# Side-chain swaps in a minibinder against replication protein A 14 kDa subunit B-like

The starting design is a 77-residue minibinder that rests its second and third helices against the target, replication protein A 14 kDa subunit B-like from flowering plants (Mesangiospermae). All structures and binding outcomes here are computed, not measured in the lab.

Target sequence: MDTSSPSVFVNAELLRVHIGKKVRAVVHVIQSDGEITTGKSTDEHQLIVKGLPHVSLMSYVEVIGIAESDQSIRAETWTNFGNTFDTQSYNQVCQLANGEFKGLFL

Starting binder sequence: NEDAGVTPEQKAARIARHYVEFDEVDKRLKEAAENEKDPQMKAAKELVLMLYRRLRPAIIRNRSLFEEIMKVARLAI

A model of the two together, with the target as the first chain:
């Protein structure tokens, strides 16, 4: 049963402190070959997503998966939001979940 | 993508529930911020409410995103 496993909101810079954990990130797809997807994270840095099916270029995709390295995620599930997405707001959620305001939500 | 087993009526009902749930959480976030006495905590709750509202189009379409943002907000429930 994996329904109780929380995913950590991350951008590319935050990935390195969550290696081995279940993470959630949005990427703006630059390349996709049906196995490896390269895109920009919400902080404008590059992310690599492995195991993601072929997706349309320039799409915004939220991926949930396991952080495998400081720049890659092994995808488990995903949602395609099309060609528009509020990346600035999503990045702020990532920062809040991992930053000095983390304790303010308790 | 593969919604072949889901009728248009089922999709519409799911979307309608997401709108209702969004509005309920919006109300609770607003009340939590209004009732907060600590200025720093109040500002943080107002920021969360603002981000929640700006992400509404995505949240309505993605139940998992809705649920995880709620955990980040950690509303007193």
């Amino acid at each position: 049963m994996d329904t109780s496993s929380p995913s950590v909101f991350v951008n590319a810079e935050l990935l390195r402190v969550h290696i081995g954990k279940k993470v959630r990130a949005v990427v703006h797809v630059i390349q996709s070959d049906g196995e490896i997807t390269t895109g920009k994270s919400t902080d404008e840095h590059q992310l690599i997503v492995k195991g993601l099916p072929h997706v349309s270029l320039m799409s915004y995709v939220e991926v949930i998966g396991i952080a495998e390295s400081d720049q890659s995620i092994r995808a488990e599930t995903w949602t395609n939001f099309g060609n528009t997405f509020d990346t600035q707001s999503y990045n702020q959620v990532c920062q809040l979940a991992n930053g000095e305001f983390k304790g303010l939500f308790l | 993508n593969e919604d072949a087993g889901v009728t248009p009526e089922q999709k519409a009902a799911r979307i309608a529930r997401h709108y209702v749930e969004f509005d309920e959480v919006d109300k609770r976030l607003k009340e939590a911020a209004e009732n907060e006495k600590d200025p720093q905590m109040k500002a943080a709750k107002e920021l969360v409410l603002m981000l929640y509202r700006r992400l509404r189009p995505a949240i309505i379409r993605n139940r998992s995103l809705f649920e995880e943002i709620m955990k980040v907000a950690r509303l007193a429930i």

On binder helix 2, Leu51 and Leu55 lie along the target helix bearing Ser89, Tyr90, Gln92 and Val93, while Ala58 meets target Phe81 and Phe85. After a short loop, binder helix 3 covers target Phe9 and Arg24.

Every swap is in the binder. Each variant is built on, and compared with, the best design so far, called the parent.

## 1. Leu65→Glu

Leu65, on helix 3, rests against target Phe9. Would dropping Leu65→Glu from the panel mean missing a better binder?

Result: No, predicted binding declines sharply. The variant has no reliable placement on the target. A likely reason is that a charged carboxylate is costly to bury against an aromatic ring.

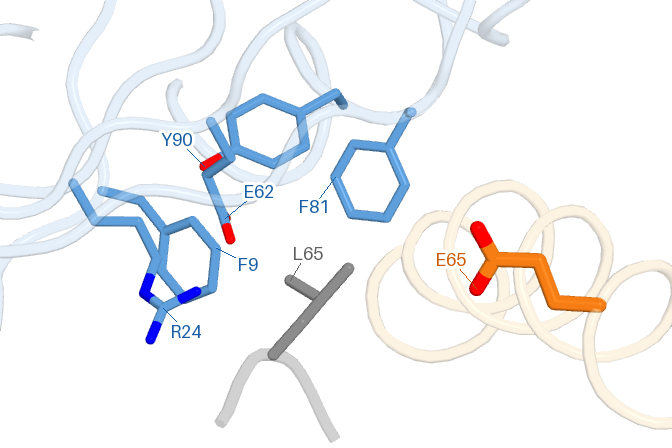
Leu65→Glu laid onto the parent's pose near target Phe9, Arg24 and Phe81, with the old side chain gray, the new one orange and target residues blue. In every panel, a dashed line is a polar contact in that particular model; only those that persist from model to model count as bonds in the text.

## 2. Met41→Phe and Arg61→Leu

On helix 2, Met41 has no regular target partner, while Arg61 hydrogen-bonds to the backbone of target Asn80 and leans on Phe81. What do these swaps do to the strength of the complex?

Result: They weaken it in the prediction. Neither new residue holds a contact, although binder Ile69 now reaches target Val93. Losing the arginine's contacts is a plausible cause, but neither swap is tested alone.

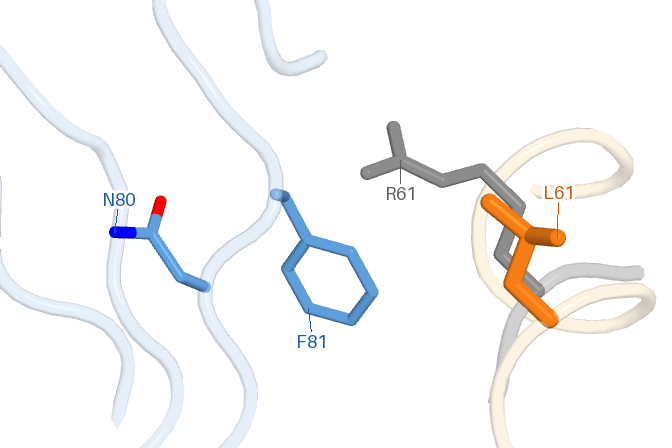
Arg61→Leu beside target Asn80 and Phe81.

## 3. Arg54→Ala and Leu65→Glu

Arg54, on helix 2, forms a salt bridge with target Asp86 and hydrogen-bonds to Ser89. Binder Leu65 touches target Phe9. Does this pair of swaps improve binding?

Result: No, modelled binding is far worse, with no dependable docked structure. Leu65→Glu does that by itself, so the variant says little about Arg54.

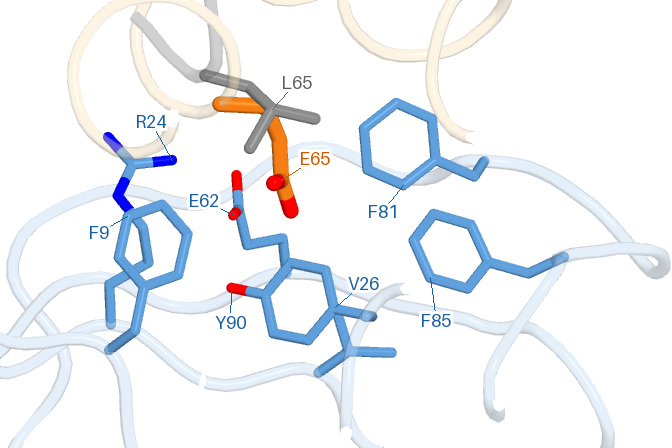
Leu65→Glu overlaid on the parent's pose, among target Phe9, Phe81, Phe85 and Tyr90.

## 4. Leu55→Phe

Leu55, on helix 2, sits against target Ser89 and Tyr90. In which direction does Leu55→Phe shift affinity?

Result: Steeply downward, by prediction. The binder's position becomes uncertain. Phenylalanine is hydrophobic too, so the trouble probably lies in fitting a larger, rigid ring into leucine's space.

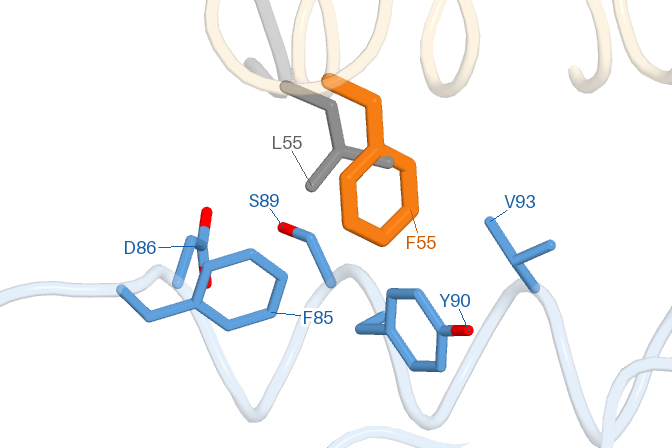
Leu55→Phe with target Phe85, Ser89, Tyr90 and Val93.

## 5. Leu47→Glu and Leu55→Tyr

Leu47, on helix 2, grazes target Gln92 and Leu96, and binder Leu55 meets target Ser89 and Tyr90. Tighter or looser binding after both swaps?

Result: Much looser, as computed. No trustworthy arrangement emerges. This fits the idea that position 55 lacks room for a ring, though Glu47 may contribute.

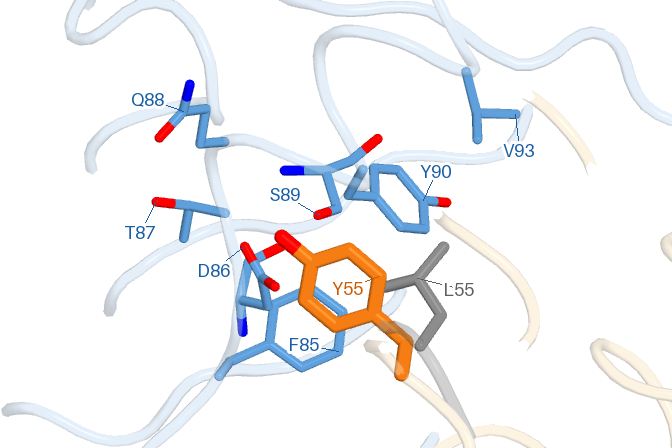
Leu55→Tyr laid onto the parent's pose near target Ser89, Tyr90 and Val93.

## 6. Gln40→Lys and Ala76→Leu

Gln40, on helix 2, only brushes target Phe101, and Ala76, on helix 3, makes no lasting contact. Would skipping this pair mean missing a better binder?

Result: Yes, it is predicted to bind better, and it becomes the parent. Lys40 lies against target Phe101, and Leu76 just reaches target Leu104. Binder Asn1 also gains contact with target Thr77 and a hydrogen bond to the Trp78 backbone, while binder Ile69 leaves target Phe9. The longer side chains may cover more nonpolar surface, but neither swap can be credited separately.

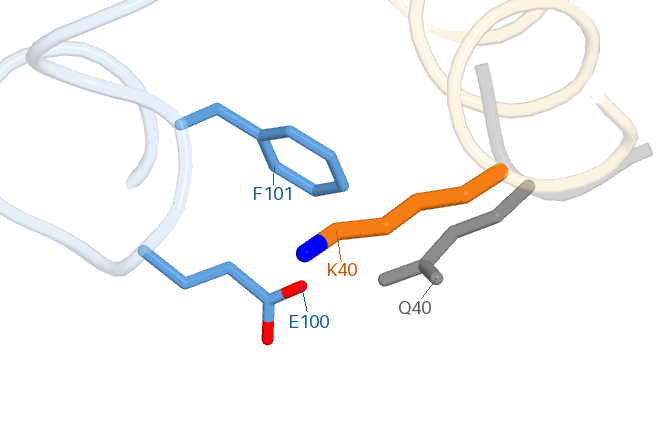
Gln40→Lys beside target Glu100 and Phe101.

## 7. Leu65→Arg

In the new parent, Leu65 touches target Phe9 and Arg24. What does Leu65→Arg do to the strength of the complex?

Result: It greatly weakens the modelled complex, leaving no clear binding position. Since both charges fare badly here, the site probably needs a nonpolar side chain.

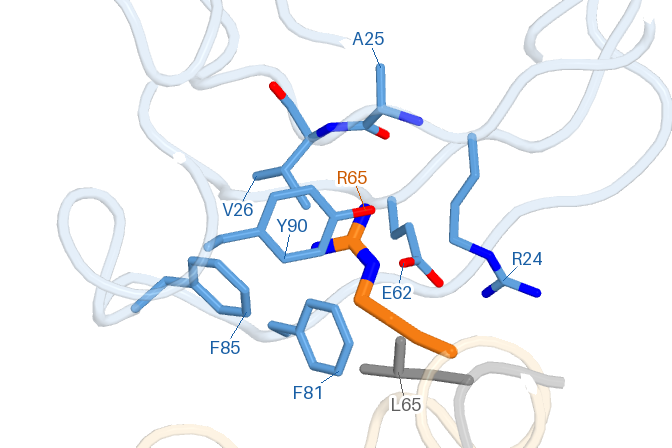
Leu65→Arg superimposed on the parent's pose near target Arg24, Glu62 and Phe81.

## 8. Leu75→Lys

Leu75, near the end of helix 3, has no consistent contact with the target. Does Leu75→Lys improve binding?

Result: Yes, predicted binding improves, and the swap is carried forward. Lys75 rests on target Leu104 and hydrogen-bonds to the backbone of Leu104 and Leu106. Its long, amine-tipped side chain seems well suited to the backbone oxygens at the target's C-terminal end.

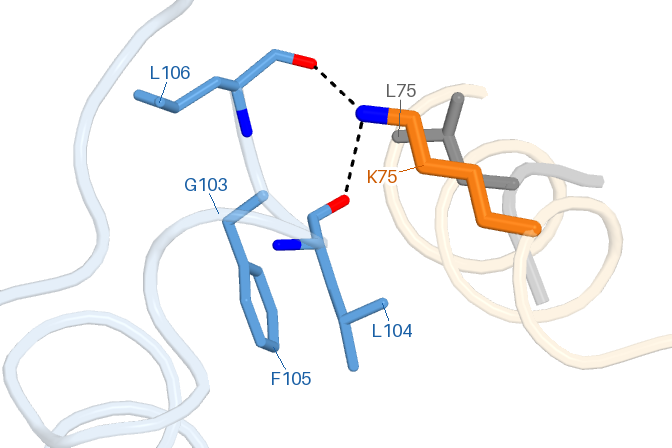
Leu75→Lys with target Gly103, Leu104, Phe105 and Leu106.

## 9. Leu55→His and Val72→Met

Leu55 contacts target Ser89 and Tyr90, while Val72, on helix 3, contacts target Leu104 and Phe105. Which way do these swaps move affinity?

Result: Downward; expected affinity drops a long way. The binder cannot be placed with confidence. Another ring at position 55, this time a polar one, is a reasonable suspect, though the longer methionine could also interfere.

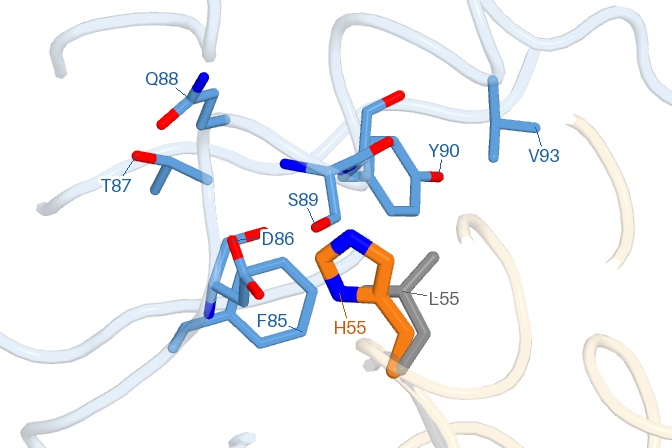
Leu55→His overlaid on the parent's pose beside target Phe85, Ser89 and Tyr90.

## 10. Gln10→Glu

Gln10 lies on helix 1, away from the interface. Tighter or looser binding after Gln10→Glu?

Result: Neither, really, in the prediction, so the parent stays. Glu10 also lacks a target partner, which probably explains why the added charge matters little.

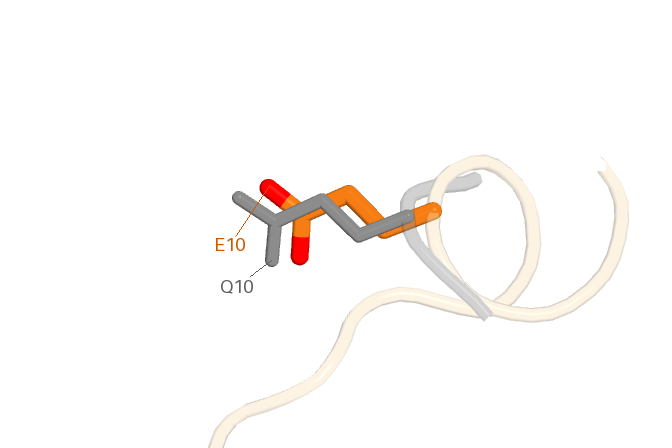
Gln10→Glu, with no target residue near enough to draw.

## 11. Asn62→Ser

Binder Asn62, in the loop between helices 2 and 3, hydrogen-bonds to target Glu62 and Thr79 and nestles against Thr79 and Phe81. Would leaving out Asn62→Ser mean missing a better binder?

Result: Yes, computed binding is better, and this is the new parent. Ser62 keeps only the contact with target Phe81. However, binder Glu2 now hydrogen-bonds to target Thr79 and, through its own backbone, to Thr77 and the Trp78 backbone. The smaller serine may let the binder's N-terminus settle along this strand.

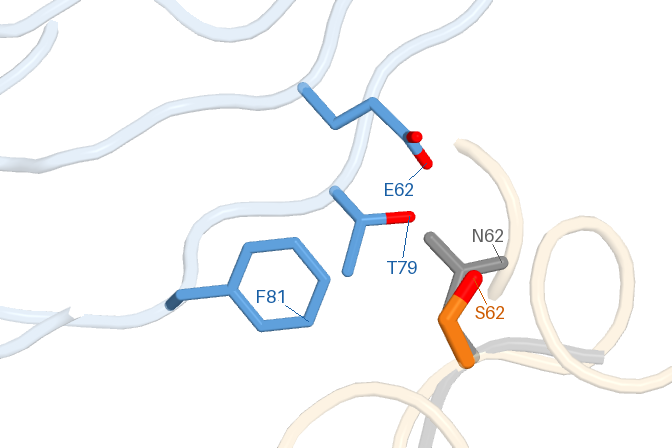
Asn62→Ser with target Glu62, Thr79 and Phe81.

## 12. Leu55→Thr

Leu55 still lies against target Ser89 and Tyr90. What does Leu55→Thr do to the strength of the complex?

Result: It is predicted to weaken it severely. Thr55 touches target Ser89 but not Tyr90, and binder Glu2 and Lys75 lose some hydrogen bonding. Threonine is probably too short and polar to fill the space, so shrinking this residue appears no more welcome than adding a ring.

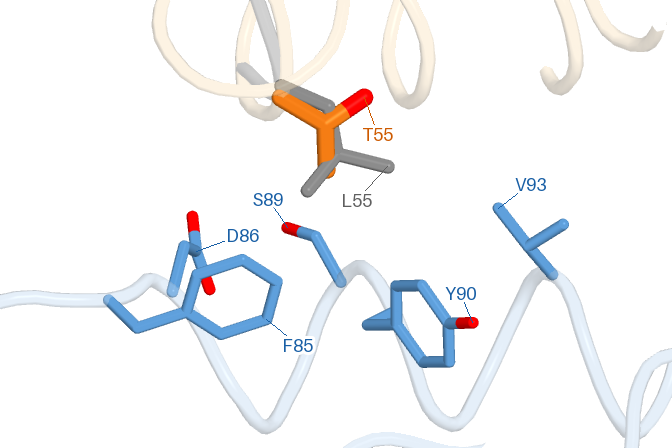
Leu55→Thr near target Ser89, Tyr90 and Val93.

## 13. Ala44→Leu

Ala44, on helix 2, touches target Phe101. Does Ala44→Leu improve binding?

Result: No, it is roughly neutral in the model and is not kept. Leu44 reaches target Leu104 as well as Phe101, while binder Glu2 loses its hydrogen bond to target Thr77. There seems to be room here, but little reward for filling it.

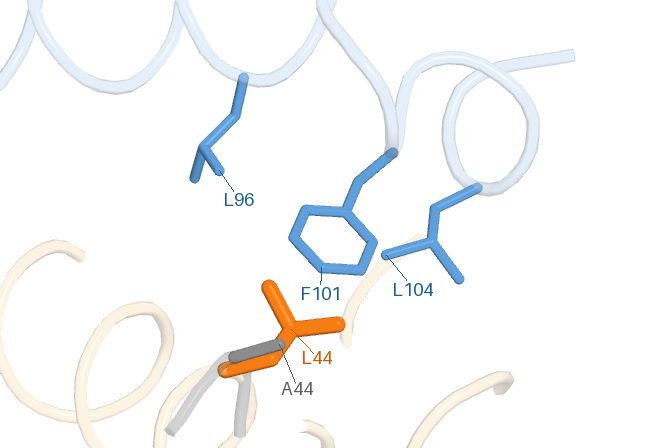
Ala44→Leu among target Leu96, Phe101 and Leu104.

## 14. Leu47→Phe and Ser62→Lys

Leu47 rests on target Leu96, and Ser62 on target Phe81. In which direction do these swaps shift affinity?

Result: Downward; predicted affinity drops. Phe47 adds contact with target Gln92. Lys62 forms a salt bridge with target Glu62 and hydrogen-bonds to its backbone and to Thr79, but sits near the positive target Arg24. Despite some new contacts elsewhere, binder Glu2 loses its hydrogen bonds to the target strand. That loss and the charge repulsion may outweigh the gains, though this variant alone cannot separate the swaps.

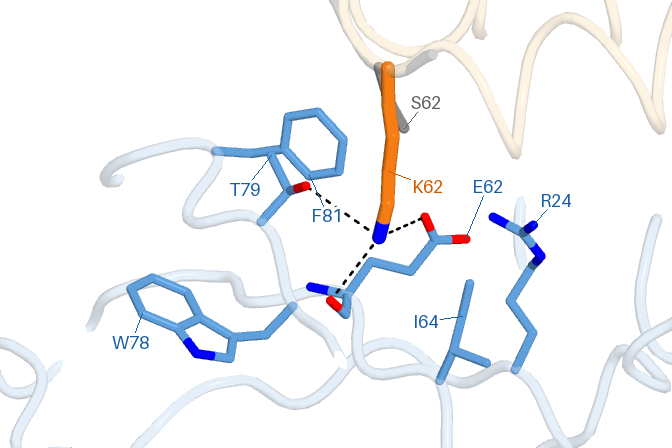
Ser62→Lys with target Arg24, Glu62, Thr79 and Phe81.

## 15. Leu51→Lys and Ala58→Gly

On helix 2, Leu51 spans target Ser89, Gln92 and Val93, and Ala58 tucks against target Phe81 and Phe85. Tighter or looser binding after these swaps?

Result: Far looser, by prediction. Lys51 hydrogen-bonds to target Gln92 but loses Val93, and Gly58 hardly reaches target Phe81. Binder Glu2, Arg61 and Lys75 also lose contacts. Both swaps remove nonpolar packing, and glycine can destabilize a helix, so either could be responsible.

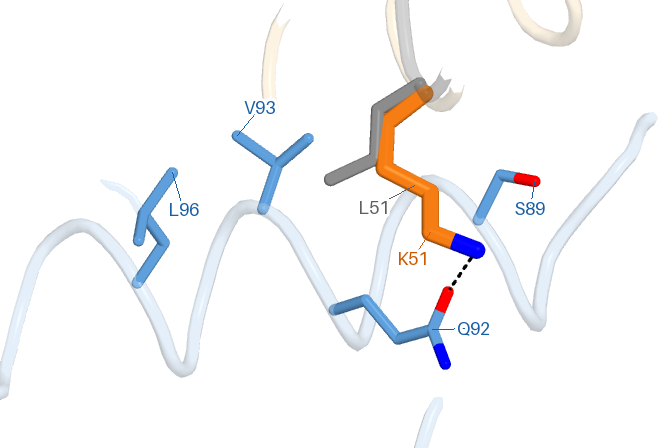
Leu51→Lys beside target Ser89, Gln92, Val93 and Leu96.

## 16. Ser64→Ala

Ser64, at the start of helix 3, hydrogen-bonds to target Arg24 through both backbone and side chain. Would dropping Ser64→Ala mean missing a better binder?

Result: No, modelled binding declines. Ala64 retains only the backbone bond, suggesting that the hydroxyl matters. Binder Glu2 and Lys75 also give up hydrogen bonds to target Thr77 and Gly103, respectively.

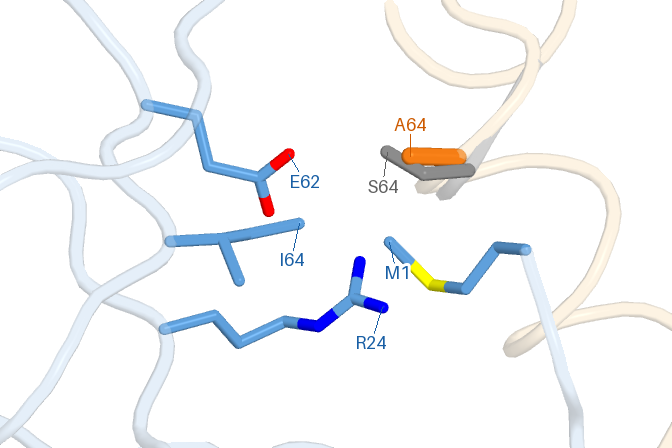
Ser64→Ala near target Arg24, Glu62 and Ile64.

## 17. Leu47→Phe

Leu47 contacts target Leu96. What does Leu47→Phe alone do to the strength of the complex?

Result: Nothing notable is predicted, and the parent stays. Phe47 touches target Gln92 and Leu96, while binder Lys40 leaves target Phe101. Because the ring is tolerated, Ser62→Lys is the likelier cause of the decline in variant 14.

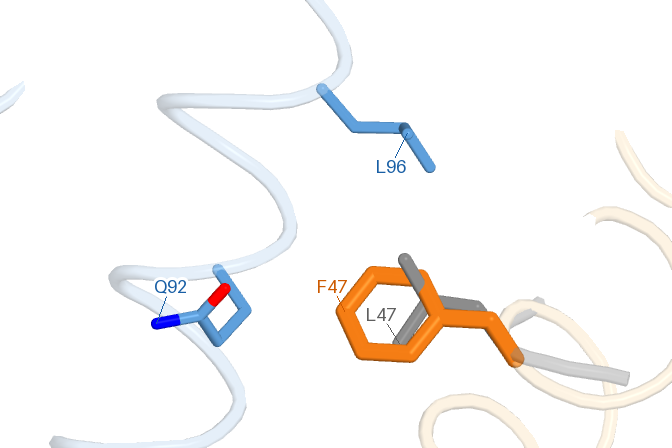
Leu47→Phe with target Gln92 and Leu96.

## 18. Ser62→Lys and Leu65→Trp

Ser62 touches target Phe81, and Leu65 touches target Phe9. Do these swaps together improve binding?

Result: No, computed binding is much worse. Trp65 contacts target Phe9, Phe81, Phe85 and Tyr90, and Lys62 meets target Thr79, but binder Glu2 loses its hydrogen bonds to the strand. The bulky tryptophan may disturb the fit despite touching more surface, although Lys62 is already suspect and may share the blame.

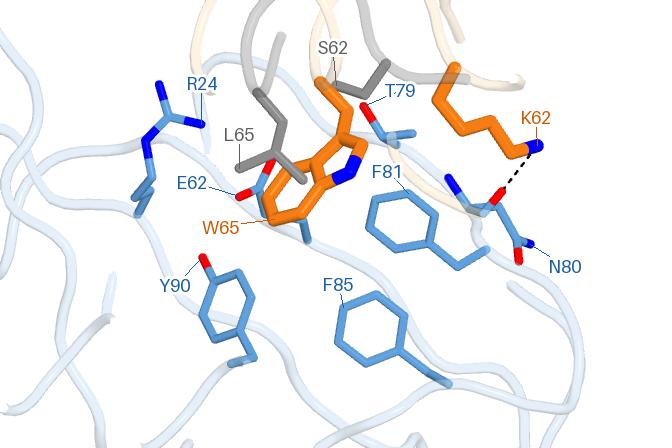
Leu65→Trp and Ser62→Lys among target Arg24, Thr79, Phe81, Phe85 and Tyr90.

## What does this target want from a binder?

The best design is variant 11, which carries Gln40→Lys, Asn62→Ser, Leu75→Lys and Ala76→Leu. It is predicted to bind far better than the start, and its interface is modelled with confidence.

Final binder sequence: NEDAGVTPEQKAARIARHYVEFDEVDKRLKEAAENEKDPKMKAAKELVLMLYRRLRPAIIRSRSLFEEIMKVARKLI

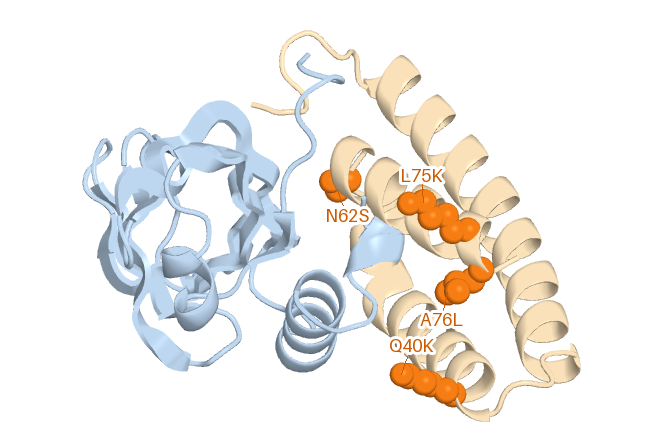
The whole final complex, with the target pale blue, the binder pale orange and side chains that differ from the start as orange spheres.

The predictions favor a closely fitted nonpolar center, with binder Leu55 against target Ser89 and Tyr90, and binder Leu65 against target Phe9. Every variant that replaces either leucine fares far worse. Binder Leu51, Ala58 and Val72 extend this surface and look worth keeping, though they are changed only alongside other swaps.

Around that center, the predictions favor well-placed polar groups: serine at binder position 64 for target Arg24, lysine at 75 for the target's C-terminal backbone, and a small serine at 62, which may leave room for binder Glu2 along the target strand. Binder Lys40 and Leu76 help as a pair. In the final complex, the lysine lies on target Phe101 and forms a salt bridge with Glu100, while the leucine meets target Leu104.

Binder positions 44 and 47 accept larger hydrophobic residues without a predicted gain. The changes to avoid are a charge at 65, a ring or a short polar side chain at 55, loss of the hydroxyl at 64, and probably lysine at 62.